MobA from Bacteroidales poses a mixed chemical problem: its helical surface carries a long stretch of aromatic and aliphatic side chains, interspersed with polar groups and charges of both signs. A binder has to cover the greasy parts while accommodating the rest.

Target sequence: MKTRKHNTAVSRSAVIKFRCSVGEKKIIGQQAAASGKNLSEFCRGQALHGKIYAARKLSSEEKQYFILLKSHNLGFTRITNLIKARDPELYREIRVFLAESKALYNRFF

Starting minibinder, 77 residues: GISEAERAELEEIERELEGFEEFLSEVIRLINRMLNDPDAGYSDDDRRALREKRQRAKELRDTIRQRIVETRERLRQ

Backbone model:
């Protein structure tokens, strides 16, 4: 492990800027916070050390994933509770599926 | 027949199940686009996980569709 990896006195005079949607910024900020990093360090780390893929429309896929989560509002407990009361096995299947959707997103993005 | 309270509850359940059926259909369509994207670069393991998720979504959607039919039948009583 190289101890000089974080020598800021020498190397960080350049700036990289990019535009993103409000929804994209929110998602990136949440990922940075989950990693214990500020936004700039997270983005820099992903750009330097992330997997390199063929160009893809990440914002489109992230938008669709976010829209799907919003459509089923994870905090909407009243309707979910009605299903839980009448069909607890189906309720459990729905909850597992939603948790897996979050895990799948984290695996690919 | 069913009481007014039971009818209101079943109508709410029907609407929620219909919403979730549509959600699962959208998930299946998204996974199909991801699997058919030649530039995505998913590993074999990632592709297997996507196919497994798609299959679980289809199975859950079939279950939900059956419950929608059953709920609609009870509402006709």
């Amino acid at each position: 492990m190289k101890t000089r990896k974080h020598n800021t006195a020498v190397s960080r005079s350049a700036v990289i800027k990019f535009r993103c949607s409000v929804g994209e910024k929110k998602i990136i900020g949440q990922q940075a916070a989950a990693s214990g990093k500020n936004l700039s360090e997270f983005c820099r780390g992903q750009a330097l050390h992330g997997k390199i893929y063929a160009a893809r429309k990440l914002s489109s896929e992230e938008k669709q994933y976010f829209i799907l989560l919003k459509s089923h509002n994870l905090g909407f407990t009243r309707i979910t509770n009605l299903i839980k009361a009448r069909d607890p096995e189906l309720y459990r299947e729905i909850r597992v599926f939603l948790a897996e959707s979050k895990a799948l997103y984290n695996r690919f993005f | 027949g069913i009481s007014e309270a039971e009818r209101a509850e079943l109508e709410e359940i029907e609407r929620e199940l219909e919403g979730f059926e549509e959600f699962l259909s959208e998930v299946i369509r998204l996974i199909n686009r991801m699997l058919n994207d030649p530039d995505a670069g998913y590993s074999d393991d990632d592709r297997r996980a996507l196919r497994e998720k798609r299959q679980r979504a289809k199975e859950l959607r079939d279950t939900i569709r059956q419950r929608i039919v059953e709920t609609r039948e009870r509402l006709r009583q």

Nothing here is measured; all structures and outcomes are predictions. Each round modifies the working design, meaning the best so far, and only improvements carry forward.

## Round 1: G19Y/I64L

Binder Gly19 (helix 1) grazes target His72, and Ile64 (helix 2) grazes target Leu90. Predicted binding by the G19Y/I64L variant resembles that of the working design. Both new side chains rest against those partners, but closer contact brings no evident gain.

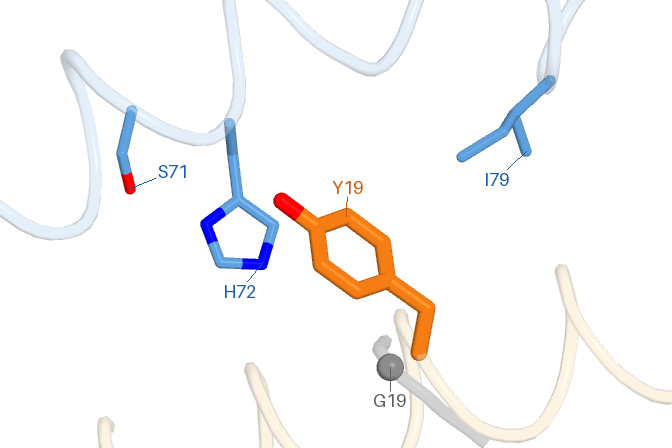
G19Y near target His72, with the old side chain gray, the new one orange and target residues blue. Each close-up shows one of several predicted models, with close polar atoms joined by dashes; the text follows the consensus of the predictions, so the two can differ.

## Round 2: E16D

Binder Glu16, on helix 1, lies against target Ile79. So here's the deal with E16D: it is predicted to bind about the same. Aspartate keeps the charge and the contact, so the extra methylene seems dispensable here.

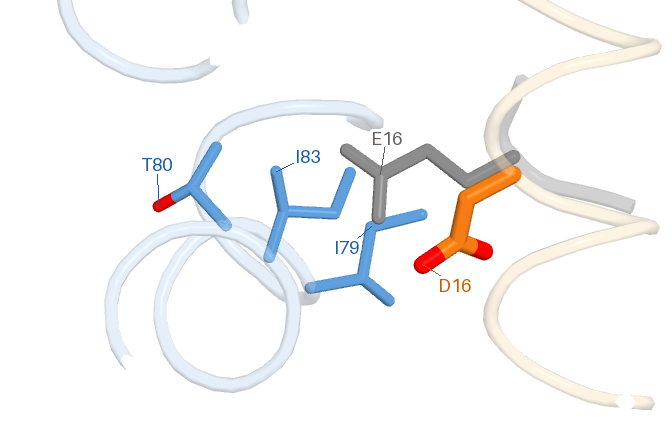
E16D with target Ile79, Thr80 and Ile83.

## Round 3: D37N

Asp37, in the binder's loop, sits near another negative charge, target Glu61. Set against the working design, D37N comes out superior in predicted binding and is kept.

Asn37 only brushes target Ser59 and Glu61, while binder Tyr42 gains contact with target Glu62. The likely benefit is relief of repulsion, since the amide preserves aspartate's shape without its charge.

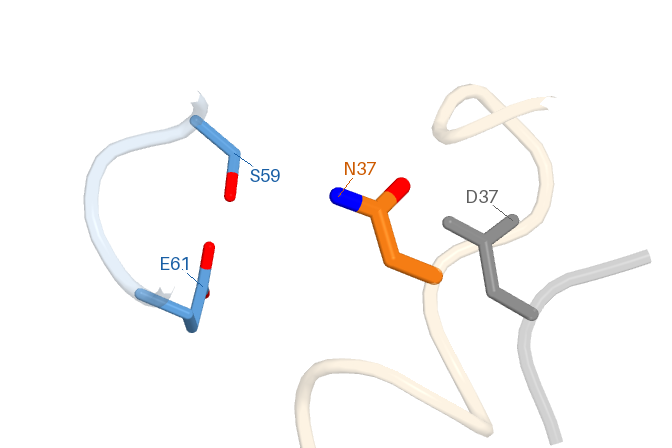
D37N with target Ser59 and Glu61.

## Round 4: E16R/T63R

Binder Glu16 touches target Ile79, while Thr63 (helix 2) skims target Leu90 and Glu93. The computed affinity with E16R/T63R trails that of the working design. Arg63 forms a salt bridge with target Glu93, but Arg16 lies against target Arg78. That repulsion may outweigh the new ion pair.

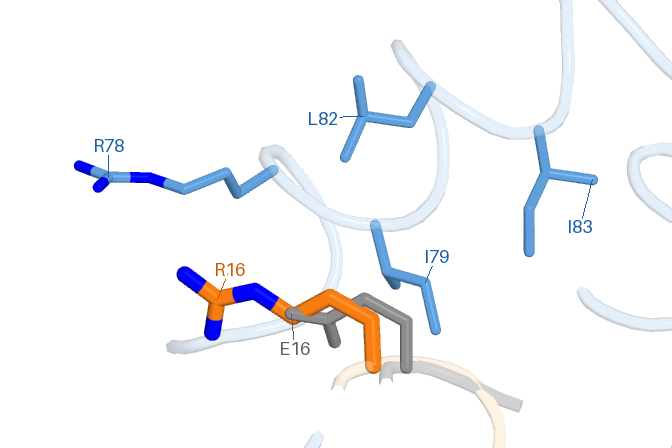
E16R with target Arg78, Ile79, Leu82 and Ile83.

## Round 5: E16P/R33K

On helix 1, Glu16 meets target Ile79 and Arg33 makes a salt bridge with target Glu61. With E16P/R33K, predicted binding is essentially untouched.

Both partners stay in contact, though the bridge goes. Binder Ile13 and Met34 gain packing, while Glu9 leaves target Leu82. Proline usually strains a helix, so gains and losses may be cancelling.

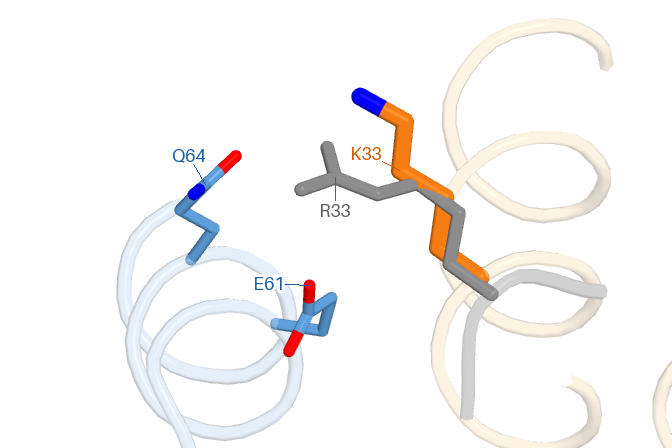
R33K with target Glu61 and Gln64.

## Round 6: F20N/L24K

On helix 1, Phe20 nestles among target Phe76, Ile79 and Ile94, and Leu24 meets target Phe97. Modelled binding by F20N/L24K falls behind the working design's. No reliable placement of the binder emerges, plausibly because polar side chains are poor cover for this hydrophobic patch.

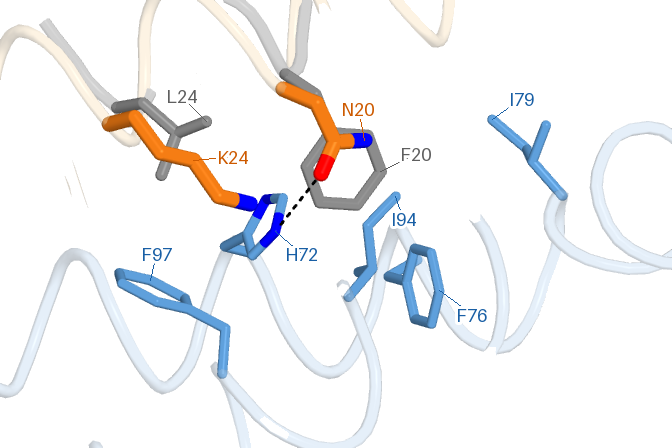
F20N/L24K with target Phe76, Ile79, Ile94 and Phe97.

## Round 7: I13L/I64R

Binder Ile13 (helix 1) touches target Leu82 and Arg86, and Ile64 now rests on target Leu90. Here's the deal with I13L/I64R: it is predicted to bind far worse. The complex is too uncertain to read contacts from. A charge beside target Leu90 is a reasonable suspect, but leucine's different branching could also matter.

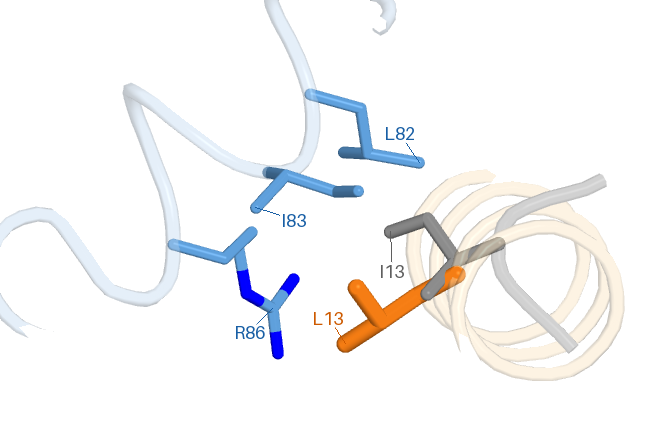
I13L with target Leu82, Ile83 and Arg86.

## Round 8: E12Y/I13W

On helix 1, Glu12 contacts target Thr80 and Leu82, and Ile13 contacts target Leu82 and Arg86. Compared with the working design, E12Y/I13W is inferior in computed binding. Its position on the target is unresolved, so crowding by the adjacent large rings is only a guess.

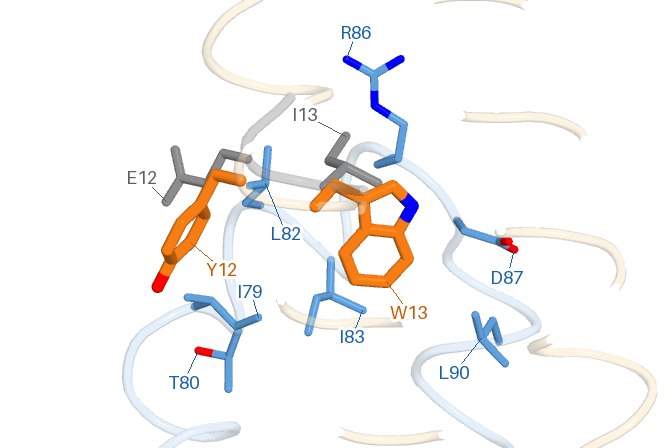
E12Y/I13W with target Thr80, Leu82, Ile83 and Arg86.

## Round 9: R33K/K53H

Binder Arg33 pairs with target Glu61. Lys53, on helix 2, lies across target Phe97, Ser101 and Leu104, hydrogen bonding to Ser101 and the Phe97 backbone. The predicted affinity with R33K/K53H far exceeds that of the working design, and both substitutions carry forward.

His53 touches the same residues plus target Glu100, with hydrogen bonds to Glu100 and Ser101. Lys33 keeps its contact without the bridge, and binder Glu16 gains a salt bridge to target Arg78. Histidine's flat, polar ring plausibly suits this mixed surface, although neither substitution is tested alone.

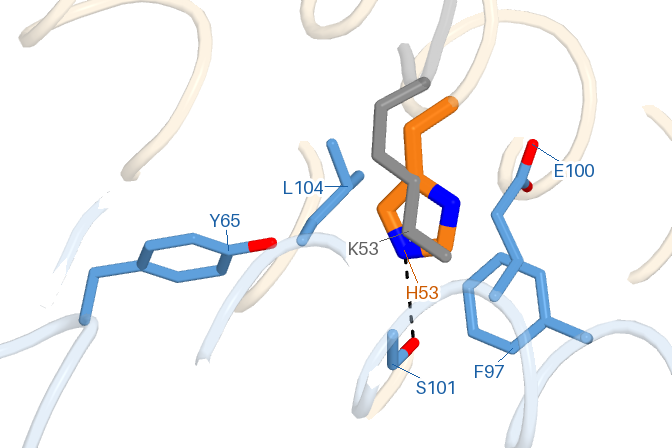
K53H with target Phe97, Glu100, Ser101 and Leu104.

## Round 10: E12A

Binder Glu12 leans on target Leu82. Making E12A would be expected to leave binding about where it is. Alanine still reaches that leucine, suggesting the carboxylate contributes little.

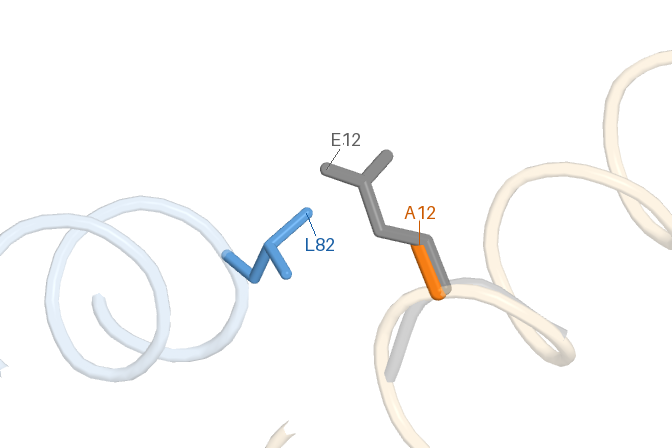
E12A with target Leu82.

## Round 11: E9L/H53Q

Binder Glu9 (helix 1) pairs with target Arg86, and His53 hydrogen bonds to target Glu100 and Ser101. Predicted binding by E9L/H53Q resembles the working design's.

Leu9 trades the salt bridge for packing. Gln53 retains the bond to target Ser101 and contact with Phe97, Glu100 and Leu104, so it appears to do much of histidine's job.

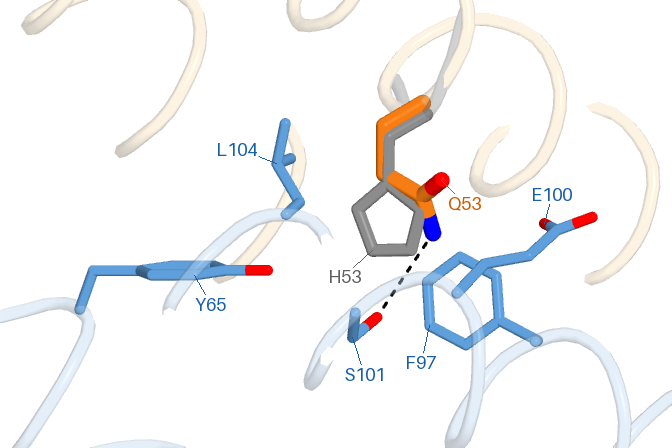
H53Q with target Phe97, Glu100, Ser101 and Leu104.

## Round 12: E11Q

Binder Glu11, on helix 1, has no consistent target partner. The deal with E11Q is that predicted binding stays about the same. Glutamine finds no partner either, which fits a position outside the interface.

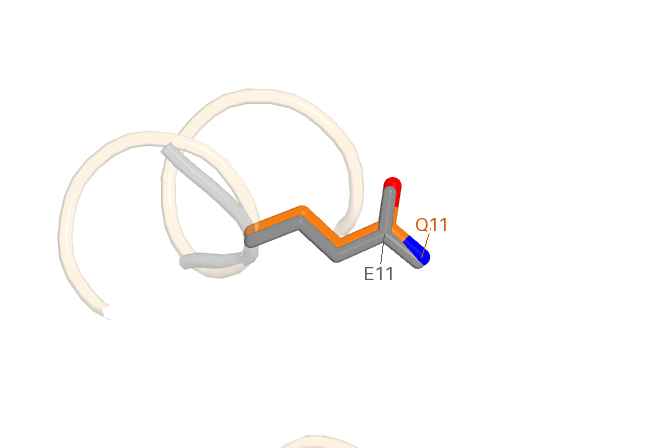
E11Q, with no target residue near enough to draw.

## Round 13: F23E/H53V

Binder Phe23 (helix 1) sits among target Leu68, Leu69, His72, Phe76 and Leu98, while His53 covers the patch around target Ser101. Set against the working design, F23E/H53V is far inferior in modelled binding.

Glu23 merely grazes target His72. Val53 touches target Glu100 and Leu104, but its side chain cannot hydrogen bond. Lost burial and lost polar bonds probably both contribute.

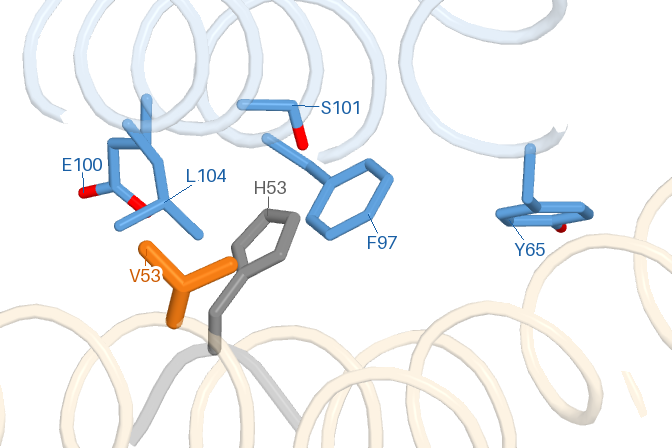
H53V with target Phe97, Glu100, Ser101 and Leu104.

## Round 14: A49E/H53N

On helix 2, Ala49 brushes target Leu104 and Arg107, and His53 spans target Phe97, Glu100, Ser101 and Leu104. The computed affinity with A49E/H53N falls far below the working design's.

Glu49 gains a salt bridge to target Arg107. Asn53 holds target Ser101 and Leu104 but loses Phe97 and Glu100, perhaps because it is shorter than glutamine.

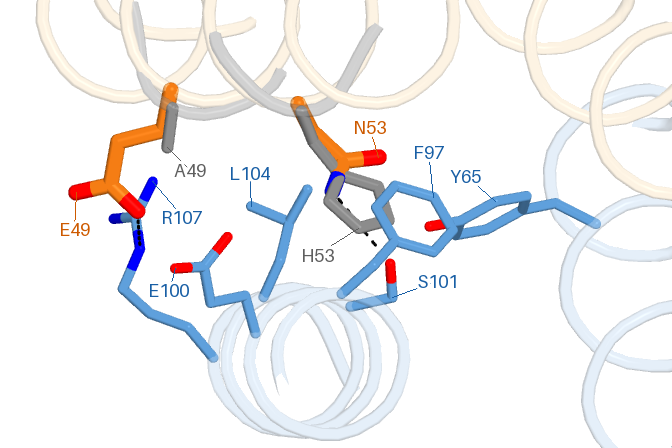
A49E/H53N with target Phe97, Ser101, Leu104 and Arg107.

## Round 15: K33R/H53R

Binder Lys33 touches target Glu61, and His53 bonds to target Glu100 and Ser101. Making K33R/H53R would be expected to compromise binding. The arginines form salt bridges with target Glu61 and Glu100 respectively, but the Ser101 bond disappears. Fit at binder position 53 may matter more than charge pairing.

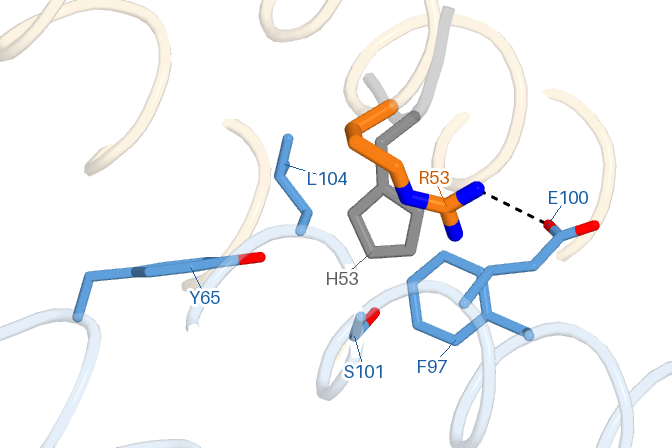
H53R with target Phe97, Glu100, Ser101 and Leu104.

## Round 16: Y42L

Tyr42, in the binder's loop, hydrogen bonds to target Glu62 and rests against target Phe108. Predicted binding by Y42L trails the working design's. Leucine keeps the hydrophobic contact but loses the hydrogen bond, a likely cause, though the ring's shape may count too.

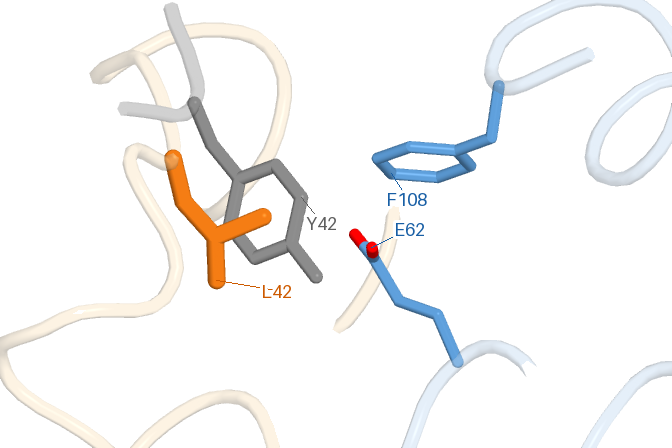
Y42L with target Glu62 and Phe108.

## Round 17: E16F/R56K

Binder Glu16 pairs with target Arg78 and touches Ile79 and Leu82; binder Arg56 (helix 2) pairs with target Glu100 and touches Phe97. Here's the deal with E16F/R56K: it is predicted to bind worse.

Lys56 keeps both interactions. Phe16 gives up the salt bridge to lie among target Phe76, Ile79, Ile83 and Ile94, while binder Leu17, Phe20 and Phe23 lose contacts there. The new ring may be competing with its own neighbours.

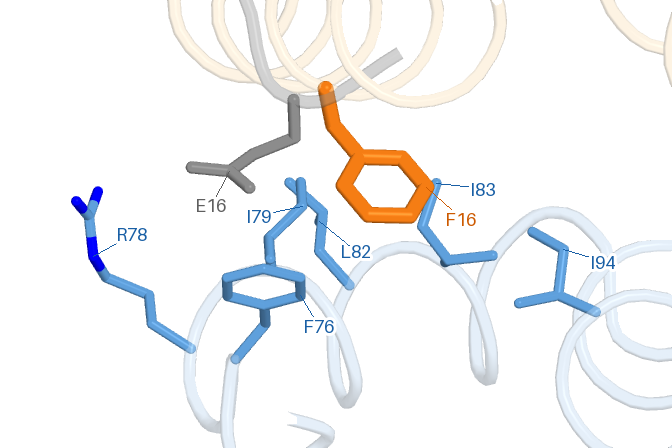
E16F with target Phe76, Arg78, Ile79, Ile83 and Ile94.

## Round 18: L60T

Binder Leu60, on helix 2, covers target Ile94 and Phe97. Next to the working design, L60T is indistinguishable in predicted binding. Threonine instead touches and hydrogen bonds to target Glu93, which may offset the lost hydrophobic packing.

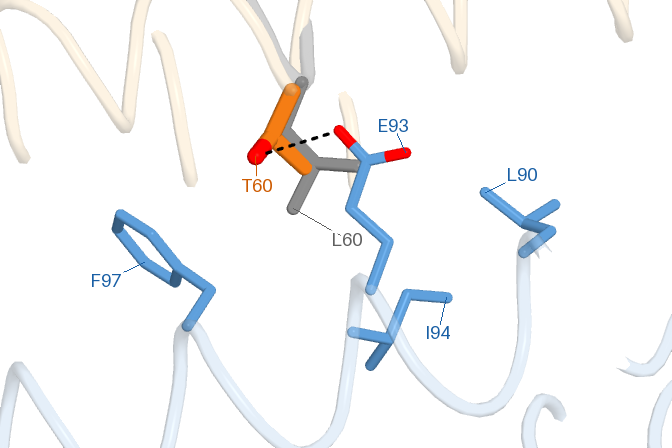
L60T with target Leu90, Glu93, Ile94 and Phe97.

## Round 19: A49D/H53N

Binder Ala49 skims target Leu104 and Arg107, and His53 engages target Phe97, Glu100, Ser101 and Leu104. The modelled affinity with A49D/H53N trails the working design's by a wide margin.

Asp49 pairs with target Arg107, which loses its backbone hydrogen bond with binder Asp45. Asn53 bonds to target Tyr65 and Ser101 but again misses Phe97 and Glu100. Since asparagine only appears alongside an acid at position 49, either could be responsible.

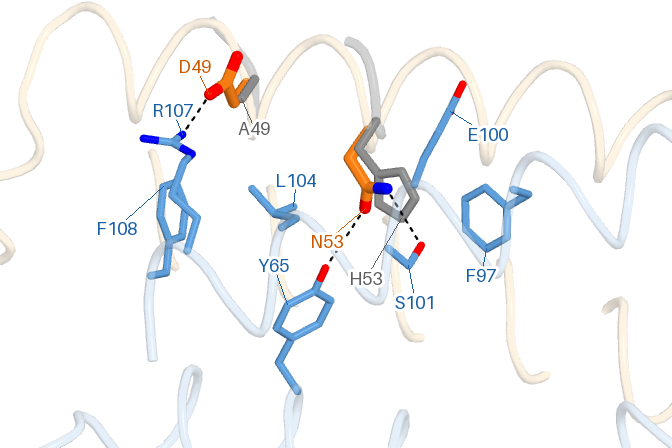
A49D/H53N with target Tyr65, Ser101, Leu104 and Arg107.

## What the predictions favor

The best design is D37N/R33K/K53H, with a confidently modelled interface and far better predicted binding than the start.

Final sequence: GISEAERAELEEIERELEGFEEFLSEVIRLINKMLNNPDAGYSDDDRRALREHRQRAKELRDTIRQRIVETRERLRQ

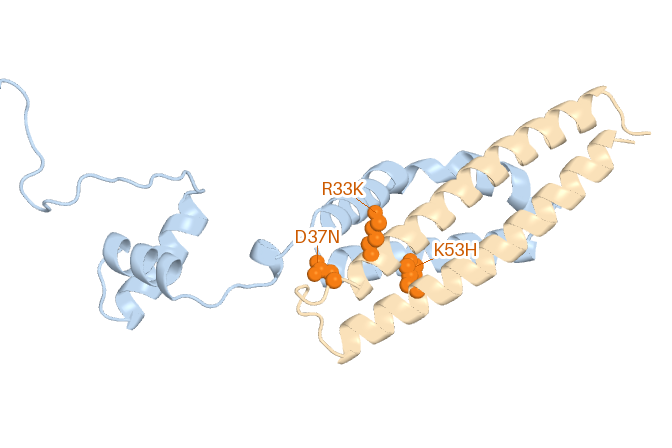
The final complex, target pale blue and binder pale orange, with side chains that differ from the start as orange spheres.

The predictions favor a hydrophobic face on binder helix 1, with Phe20, Phe23 and Leu24 covering the target's nonpolar stretch. Binder Ile13 and Ile64 extend that packing, though the evidence for all of these comes from paired substitutions. At binder position 53, they favor a side chain that can stay neutral, reach target Phe97 and hydrogen bond to target Ser101: histidine, or apparently glutamine. In the loop, they favor tyrosine at 42 and a neutral amide at 37, near target Glu61. Binder positions 11, 12 and 60 tolerate the single substitutions tried.

The models argue against polar residues in the hydrophobic face, like charges opposite target Glu61 or Arg78, and bulky rings around binder positions 12, 13 and 16. They also give little reason to trade packing or hydrogen bonds for extra salt bridges, since several variants gain one and are still predicted to bind worse.